# Reading an antibody interface on a bacterial Smr domain

The surface this antibody covers is a mostly helical patch on an Smr domain-containing protein from unclassified Gammaproteobacteria. One helical stretch mixes exposed hydrophobic side chains with polar ones and leads into a polar loop. A second offers acidic side chains and accessible backbone.

Target sequence: MTNLKLDLHGFRHHEVPLKVENFLYLNQENMPILIICGNSQKMINIVKDVLEGIDCTFEIGSGINYGCIIVRKI

Starting antibody Fv: VH: EVQLVQSGAEVKKPGESLKISCKGSGYTFTSYSIGWVRQMPGKGLEWMGIIIPYTSFTRYSPSFQGQVTISADKSISTAYLQWSSLKASDTAMYYCARAERRSLLGGRFEYWGQGTLVTVSS VL: QSVLTQPPSVSGAPGQRVTISCTGSSSNIGASNDVHWYQQLPGTAPKLLIYGNNKRPSGVPDRFSGSKSGTSASLAITGLQSEDEADYYCQSVDLSSFSNVFGGGTKLTVL

This is the structural model for those sequences.
Amino acid sequence: MTNLKLDLHGFRHHEVPLKVENFLYLNQENMPILIICGNSQKMINIVKDVLEGIDCTFEIGSGINYGCIIVRKI
Amino acid sequence: EVQLVQSGAEVKKPGESLKISCKGSGYTFTSYSIGWVRQMPGKGLEWMGIIIPYTSFTRYSPSFQGQVTISADKSISTAYLQWSSLKASDTAMYYCARAERRSLLGGRFEYWGQGTLVTVSS
Amino acid sequence: QSVLTQPPSVSGAPGQRVTISCTGSSSNIGASNDVHWYQQLPGTAPKLLIYGNNKRPSGVPDRFSGSKSGTSASLAITGLQSEDEADYYCQSVDLSSFSNVFGGGTKLTVL
């Protein structure tokens, strides 16, 4: 088992919902997954909305983990 | 009670445009995705694509990418399927269906519209 | 033709058991993707019959059951009744096309 990461740096916001969904389905047997949103609260909110829509189990990083989201289960 | 009510049957000629509708009621429209499904006469079901009405994000089947436009107007709880130039091969029944969640892939279609028959003949 | 392959038709007498197969691949059913089943009575819209491989929505009798193994799924109908005469479709996610896909459909005839 590995800690899989999806790094969203450099992606445009309109690309992100499809990228996140595709990555989750491709890797659903290898949870947990780390999504790296960077220092953008807008990116964090977009990813959060995608994960809520799928009804994933996930945790939003804070403090030193700001900009990261851990997806535990799809 | 959850309902999806589609616009009425259409008889069109090749080259004409068309926009058919699917109005949702009895639930929070923006909380669930709406998919579109084609059924050609005597044939099976084909998934065309899906929309999240809250954000207007869409996903299309590769077979339908660039062939139709899926859209929504959340202020009137309505999703749309649109052609800019109909072909005779577009003759089919078209269903809208509500997914059980707000996503662009996966999920099951729990509620279906009654269908809109589109006939395109020269 | 269809990514998910179903037999074109099956038949059975009242009271018998029938099964309808849905054969996929490692990119769909075999990728841990759930299978859903729909019933389409003549002249009507499809109706959700089985979801999440083996779960029944409220109102679907327990003589309908589903299962999934490897790259395939199966719908079983026991105690066959004349009102079960319909078309049946499986559905899953296909990761090679990132699409929801339906099987080609199976016409069930009650003899």
């Amino acid at each position: 088992m590995t800690n899989l990461k999806l790094d969203l740096h450099g992606f445009r916001h309109h690309e992100v919902p499809l990228k996140v969904e595709n990555f989750l389905y491709l890797n659903q047997e290898n949870m947990p997954i780390l999504i790296i949103c960077g220092n953008s609260q807008k990116m964090i909110n977009i990813v959060k909305d995608v994960l809520e829509g799928i009804d994933c189990t996930f945790e939003i990083g804070s403090g030193i983990n700001y900009g990261c989201i851990i997806v535990r289960k799809i | 009670e959850v309902q999806l009510v589609q616009s009425g049957a259409e008889v069109k000629k090749p080259g004409e445009s068309l926009k058919i509708s699917c109005k949702g009621s009895g639930y929070t429209f923006t909380s669930y995705s709406i998919g579109w499904v084609r059924q050609m006469p005597g044939k099976g079901l084909e998934w065309m694509g899906i929309i999240i009405p809250y954000t207007s994000f869409t996903r299309y089947s590769p077979s339908f990418q660039g062939q139709v436009t899926i859209s929504a107007d959340k202020s009137i709880s309505t999703a749309y399927l649109q052609w800019s130039s109909l072909k005779a091969s577009d003759t089919a029944m078209y269903y809208c269906a509500r997914a059980e969640r707000r996503s662009l892939l996966g999920g099951r279609f729990e509620y279906w519209g009654q269908g809109t028959l589109v006939t395109v003949s020269s | 033709q269809s990514v998910l392959t179903q037999p074109p038709s099956v038949s059975g007498a009242p009271g018998q058991r029938v099964t309808i197969s849905c054969t996929g691949s490692s990119s769909n059913i075999g990728a841990s993707n759930d299978v859903h089943w729909y019933q389409q009575l003549p002249g009507t819209a499809p109706k959700l019959l089985i979801y999440g491989n083996n779960k029944r929505p409220s109102g679907v009798p327990d003589r309908f059951s589903g299962s999934k193994s490897g790259t395939s799924a199966s719908l079983a109908i026991t105690g066959l009744q004349s009102e079960d005469e319909a078309d049946y479709y499986c559905q899953s996610v296909d990761l090679s096309s990132f699409s929801n896909v339906f099987g080609g459909g199976t016409k069930l005839t009650v003899l």

Heavy- and light-chain residues carry the prefixes H: and L:, while target residues have no prefix. Numbering runs sequentially along each chain. All structures and effects on binding described here are computed predictions, not laboratory measurements.

At the start, the heavy chain's CDR2 covers His14, Pro17, Leu18, Glu21 and Asn22. Its CDR3 spans both helical stretches, reaching from Glu21 and Tyr25 to Asp49, Gly53 and Ile54. The light chain meets Asn22, Tyr25, Leu26 and the loop residues Gln28 and Glu29. Each variant is built on and compared with the parent, the best design so far, and only an improvement replaces it.

## 1. H:L105V+L:S32R

H:Leu105 rests against Tyr25, and its backbone hydrogen-bonds to Glu21 and Tyr25. L:Ser32 hydrogen-bonds to Glu29. Predicted affinity following the pair turns out lower.

The arginine forms a salt bridge with Glu29, but the valine loses the backbone bond to Tyr25. The H:Arg59 salt bridge to Glu21 and the L:Ala31 bond to Gln28 also disappear. These losses may outweigh the new charge pair, though neither mutation can be blamed alone.

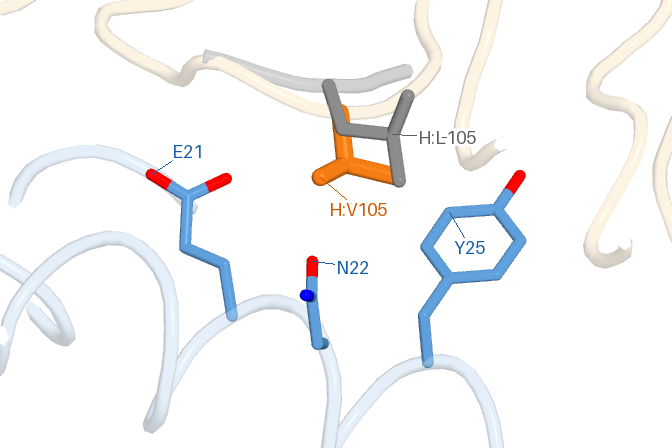
H:L105V beside target Glu21, Asn22 and Tyr25, with the old side chain gray, the new one orange and the target residues blue. In every panel, a dashed line is a polar contact in that particular model; the text follows the consensus of the predictions, so the two can differ.

## 2. H:R59Q+H:L104P

H:Arg59 touches Leu18, pairs with Glu21 and hydrogen-bonds to Asn22. H:Leu104 also touches Leu18 and bonds to Glu21 through its backbone. With both mutations, modelled binding would probably be severely compromised.

The antibody cannot be placed reliably. Glutamine removes a positive charge and proline removes a backbone NH, so either could undermine recognition of Glu21.

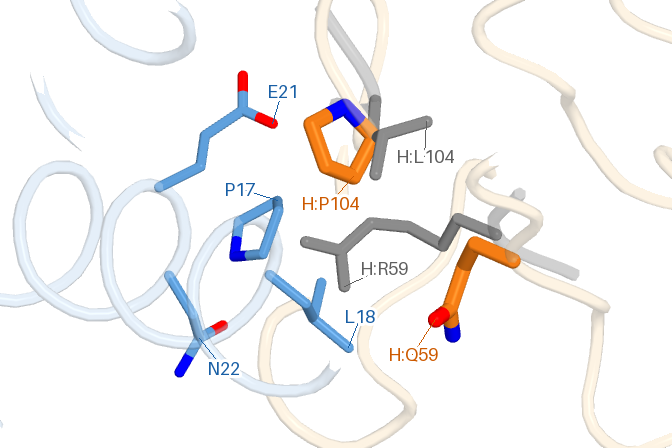
H:R59Q+H:L104P with target Pro17, Leu18, Glu21 and Asn22.

## 3. L:S32N

L:Ser32, which lies against Glu29 and hydrogen-bonds to it, becomes asparagine. Predicted affinity for the target: roughly maintained.

Asparagine keeps a hydrogen bond to Glu29, which may be all this site needs. The H:Arg59 salt bridge to Glu21 drops out, suggesting that its loss alone need not be costly. The parent stays.

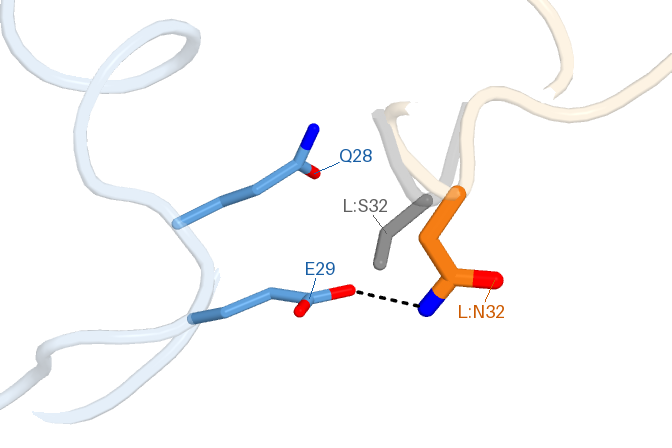
L:S32N near target Gln28 and Glu29.

## 4. H:R102L

H:Arg102 forms a salt bridge with Asp49 and hydrogen-bonds to its backbone. It also lies against Gly53, with a bond between their backbones. In the prediction, leucine appears to impair binding greatly.

No dependable binding geometry emerges. Leucine has neither charge nor side-chain hydrogen-bond donors, so it probably removes an anchor on the acidic helix.

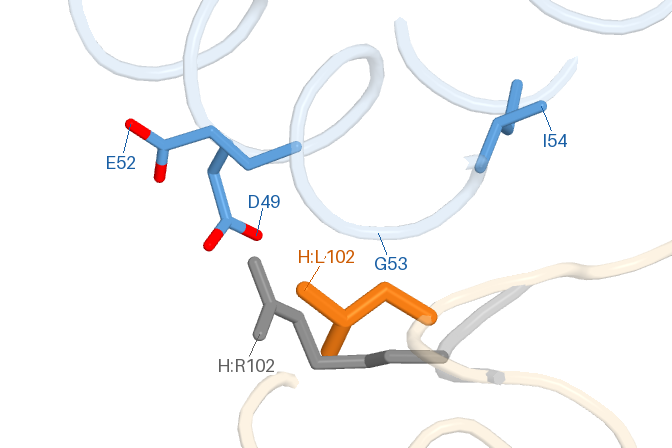
H:R102L, laid onto the parent's pose, with target Asp49, Glu52, Gly53 and Ile54.

## 5. H:F57Y

H:Phe57 sets its ring against His14 and Pro17. Computed binding after the change to tyrosine improves, and this variant becomes the parent.

Tyrosine touches the same residues, so the contacts do not explain the gain. Its hydroxyl may suit a partly exposed site while the ring preserves the packing.

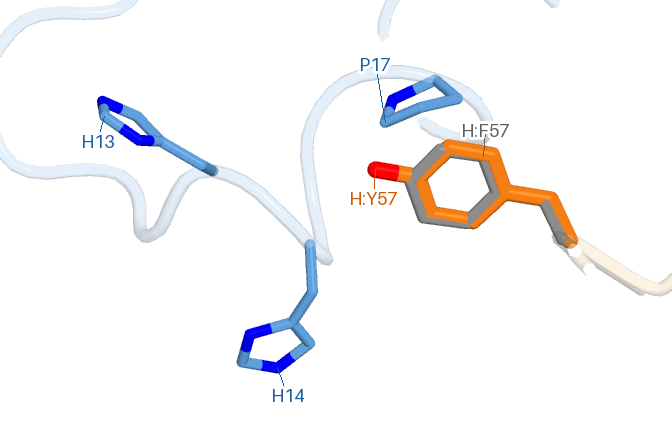
H:F57Y beside target His13, His14 and Pro17.

## 6. H:T55V

H:Thr55 only grazes Asp49. Should the antibody carry valine here, its affinity is expected to fall.

Valine makes no lasting target contact, and H:Tyr57 loses touch with His14. Because valine resembles threonine in shape, the hydroxyl may matter, perhaps for holding the loop in position near an acidic residue.

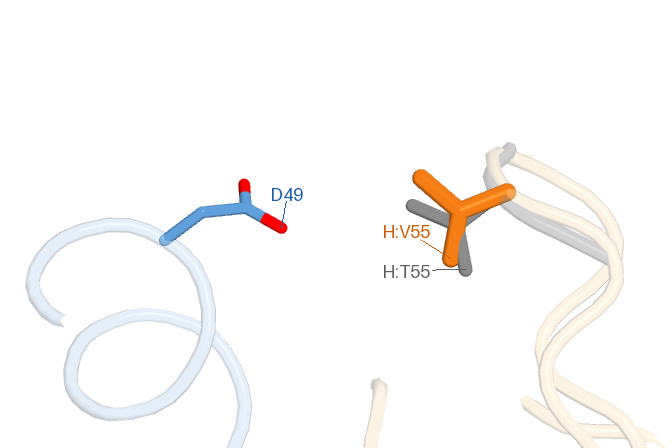
H:T55V with target Asp49.

## 7. H:L105Y

In the current parent, H:Leu105 sits against Glu21 and Tyr25 and bonds to both through its backbone. Predicted affinity following the tyrosine mutation turns out much lower.

Tyrosine adds a hydrogen bond to Asn22, but the backbone bond to Tyr25 and the H:Arg59 salt bridge are lost. Both also vanish in the variant containing H:Val105, suggesting that leucine's shape helps seat the loop.

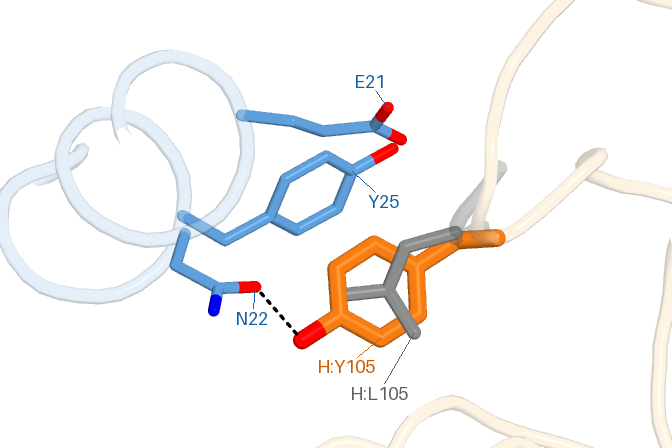
H:L105Y among target Glu21, Asn22 and Tyr25.

## 8. L:F98I

L:Phe98 covers Asn22 and Leu26. If it became isoleucine, modelled binding would probably be compromised.

Isoleucine touches Leu18 and Asn22 but leaves Leu26, and H:Arg59 no longer pairs with Glu21. Hydrophobicity alone seems insufficient without the ring's reach.

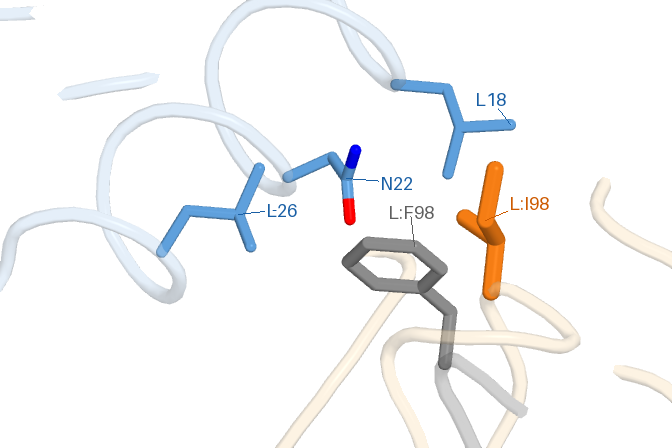
L:F98I with target Leu18, Asn22 and Leu26.

## 9. H:S103F

H:Ser103, tucked against Ile54 in the parent, becomes phenylalanine. Computed affinity for the target: worsened.

The ring contacts Gly53 and Ile54, but neighboring H:Arg102 loses its hydrogen bonds to the backbones of Asp49 and Gly53. The added bulk probably disturbs that arginine's close approach.

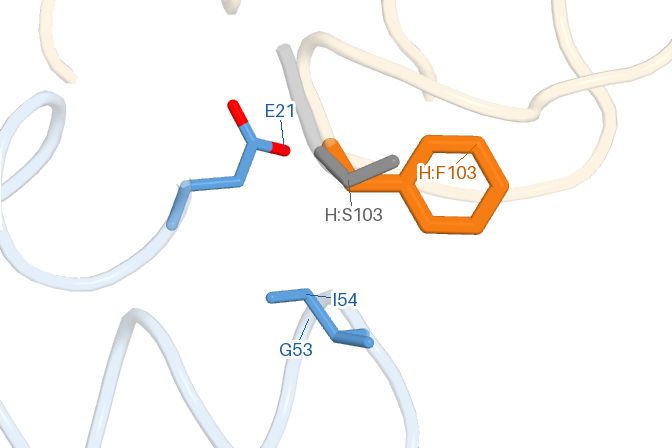
H:S103F near target Glu21, Gly53 and Ile54.

## 10. L:A31S

L:Ala31 hydrogen-bonds to Gln28 through its backbone. Serine appears to have little effect on predicted binding, so the parent stays.

The bond survives, as is reasonable for a contact that needs no particular side chain. H:Arg101 gains a hydrogen bond to Tyr25 without evident benefit.

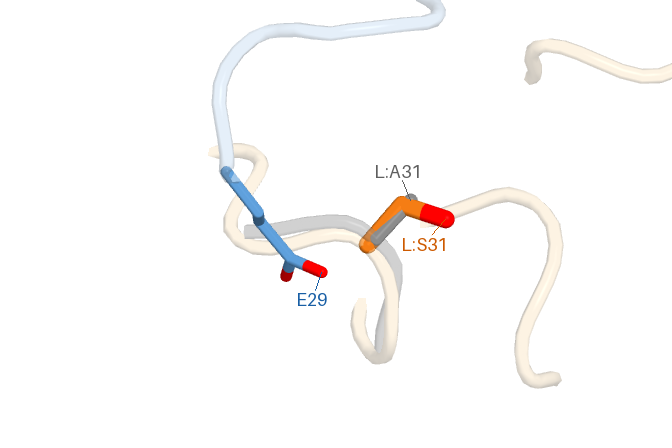
L:A31S beside target Glu29.

## 11. H:S103M

Methionine replaces H:Ser103 at its contact with Ile54. Modelled binding after this mutation deteriorates sharply.

The complex is too uncertain for its contacts to be read. Together with the phenylalanine result, this suggests limited room for a large side chain, even a flexible one.

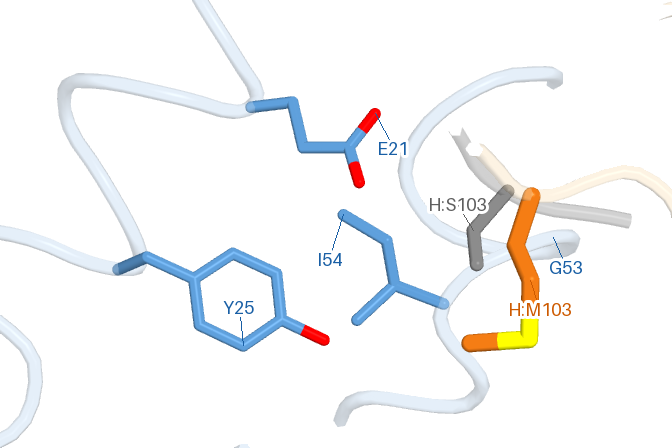
H:S103M with target Glu21, Tyr25, Gly53 and Ile54.

## 12. L:F98Y

L:Phe98 lies across Asn22 and Leu26. Should the antibody carry tyrosine instead, its predicted affinity will fall steeply.

Tyrosine retains Asn22 but loses Leu26. H:Arg59 gives up its polar contacts with Glu21 and Asn22, and L:Val93 leaves Tyr25, although H:Leu105 now touches Leu18 and Asn22. The hydroxyl may force the interface to rearrange. Compare H:F57Y, where the same chemical change has the opposite outcome in different surroundings.

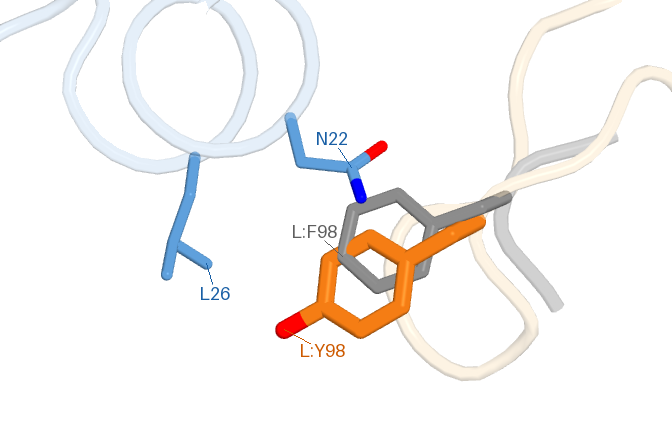
L:F98Y beside target Asn22 and Leu26.

## 13. H:Y54G+H:R101K

H:Tyr54 has no persistent target contact, while H:Arg101 hydrogen-bonds to the backbone of Ile54. Predicted affinity following the pair turns out higher, and both mutations enter the parent.

Glycine likewise stays out of steady contact, lysine rests against Ile54, and the H:Arg59 salt bridge is lost. These contacts do not account for the improvement, and neither mutation can be credited separately.

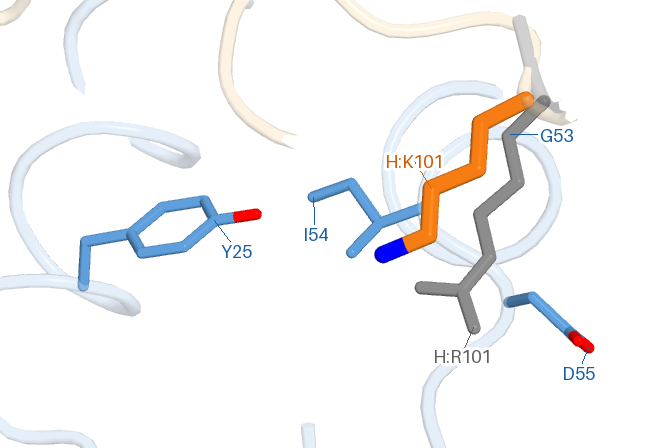
H:R101K with target Tyr25, Gly53, Ile54 and Asp55.

## 14. H:Y57F+H:G106R

H:Tyr57 contacts His14 and Pro17, and H:Gly106 just brushes Tyr25. If both mutations were made, computed binding would probably be badly compromised.

No trustworthy placement results. The reversion undoes an earlier gain, and arginine may crowd a tight part of CDR3, but their contributions cannot be separated.

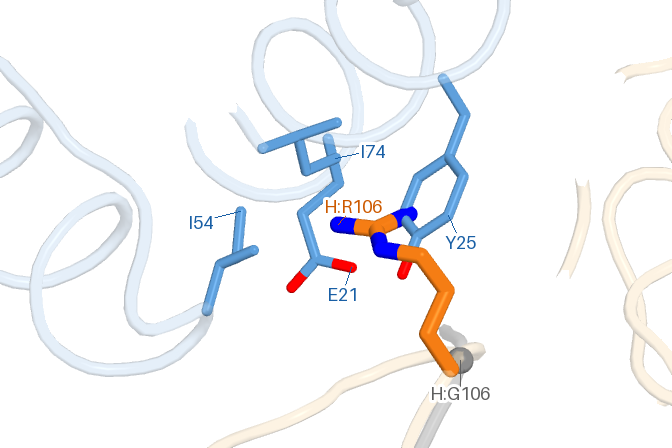
H:G106R, laid onto the parent's pose, with target Glu21, Tyr25, Ile54 and Ile74.

## 15. H:L104K

H:Leu104, which touches Leu18 and makes a backbone bond to Glu21, becomes lysine. Predicted affinity for the target: greatly worsened.

Lysine contacts Leu18, forms a salt bridge with Glu21 and bonds to Asn22 through its backbone, but the antibody now sits differently. The charge may compete for a glutamate that otherwise holds the CDR3 backbone, so an attractive new contact can disrupt a whole network.

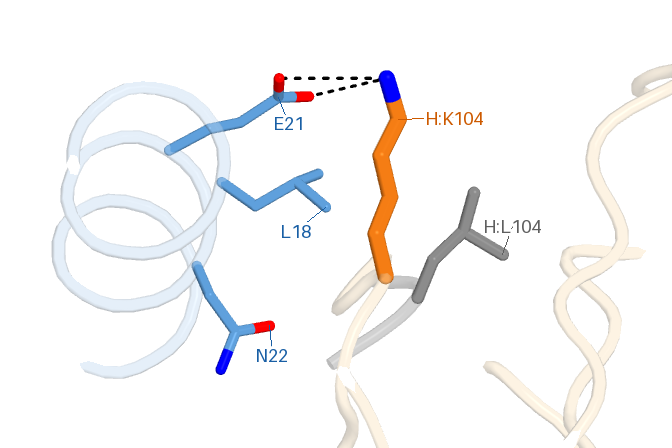
H:L104K, with the parent laid onto the variant's pose, near target Leu18, Glu21 and Asn22.

## 16. H:G107V

H:Gly107 makes no consistent contact with the target. Valine appears to improve predicted binding and is carried into the parent.

Valine makes no consistent contact either. Elsewhere, H:Arg59 regains its Glu21 salt bridge, H:Lys101 bonds to the Ile54 backbone and H:Arg102 settles against Glu52. Meanwhile H:Tyr57 leaves His14 and H:Leu104 leaves Leu18. The benefit is probably indirect, with the less flexible valine favoring a useful loop shape.

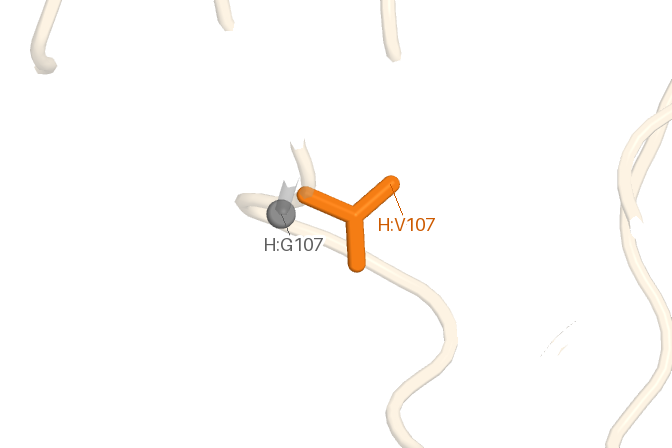
H:G107V, with no target residue near enough to be drawn.

## 17. H:G106F+L:F98L

H:Gly106 lightly touches Tyr25, and L:Phe98 covers Asn22 and Leu26. Computed binding after the pair deteriorates greatly.

H:Phe106 contacts Glu21 and Tyr25, with a backbone bond to Glu21, while L:Leu98 only skims Leu18 and Asn22. H:Ser103 and H:Leu104 gain contacts, but H:Arg59 loses its polar links and H:Lys101 its bond to Ile54. A reshaped CDR3, lost coverage of Leu26, or both could be responsible.

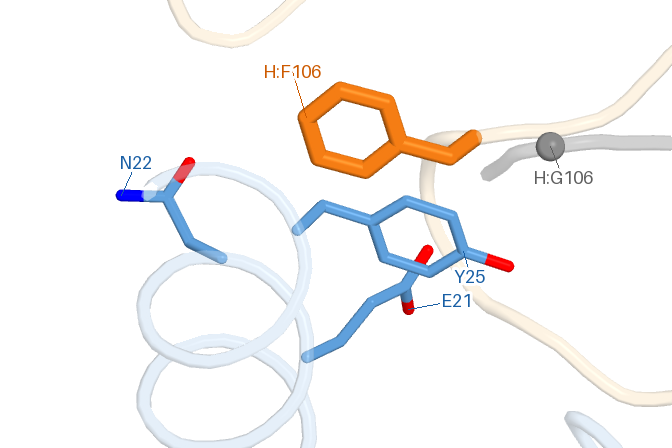
H:G106F among target Glu21, Asn22 and Tyr25.

## 18. L:F98H

Histidine replaces the L:Phe98 ring that contacts Asn22 and Leu26. Should the antibody carry it, affinity is predicted to fall sharply.

Histidine touches and hydrogen-bonds to Asn22 but misses Leu26. H:Leu104 regains Leu18, while H:Arg102 stops leaning on Glu52. Every replacement of L:Phe98 loses Leu26, making that hydrophobic contact a plausible common explanation.

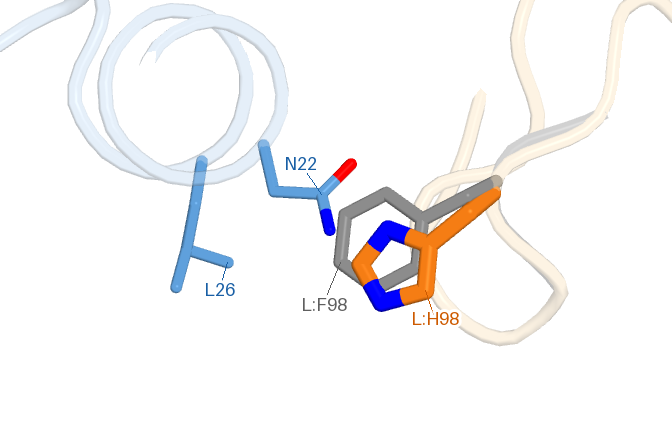
L:F98H beside target Asn22 and Leu26.

## The resulting design

The best design is variant 16, which carries H:Y54G+H:F57Y+H:R101K+H:G107V and the original light chain. Its predicted binding is far better than that of the starting antibody, and its interface is modelled with confidence.

Final sequence: VH: EVQLVQSGAEVKKPGESLKISCKGSGYTFTSYSIGWVRQMPGKGLEWMGIIIPGTSYTRYSPSFQGQVTISADKSISTAYLQWSSLKASDTAMYYCARAEKRSLLGVRFEYWGQGTLVTVSS VL: QSVLTQPPSVSGAPGQRVTISCTGSSSNIGASNDVHWYQQLPGTAPKLLIYGNNKRPSGVPDRFSGSKSGTSASLAITGLQSEDEADYYCQSVDLSSFSNVFGGGTKLTVL

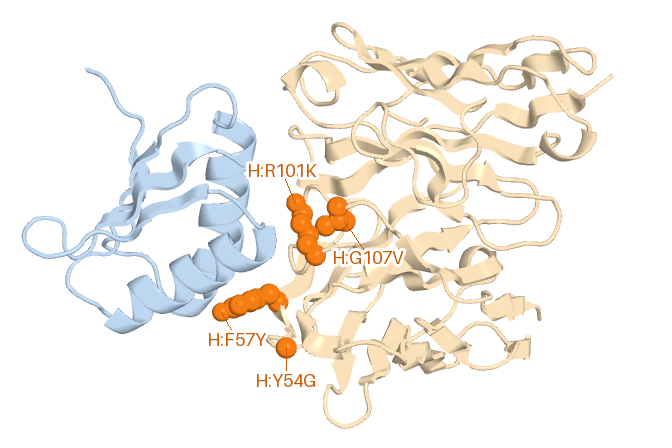
The whole final complex, with the target pale blue, the antibody pale orange and side chains that differ from the start shown as orange spheres.

## What this target wants from a binder

On the acidic helix, the predictions favor arginine at H:102, which pairs with Asp49 and Glu52 in the final design and bonds to the Gly53 backbone. Beside it they favor a small serine at H:103, and accept lysine at H:101 against Ile54.

On the other helix, they favor leucines at H:104 and H:105, whose backbones engage Glu21 and, for H:105, Tyr25. H:Arg59 links Leu18, Glu21 and Asn22, although its salt bridge seems dispensable. Tyrosine is preferred at H:57 over Pro17, and phenylalanine at L:98 over Asn22 and Leu26. L:Leu95 on Tyr25 and Leu26, and L:Asn33 on Gln28, extend the interface but are never varied. At the target's loop, L:31 tolerates alanine or serine, and L:32 serine or asparagine.

The predictions argue against bulk at H:103, lysine at H:104, tyrosine at H:105, valine at H:55 and replacing H:Arg102 or L:Phe98. Large residues at H:106 are also suspect, though they appear only in paired mutations. A new contact rarely repays disturbing the existing hydrogen bonds, whereas valine at H:107, which seems to support the binding loop without steadily touching the target, is favored.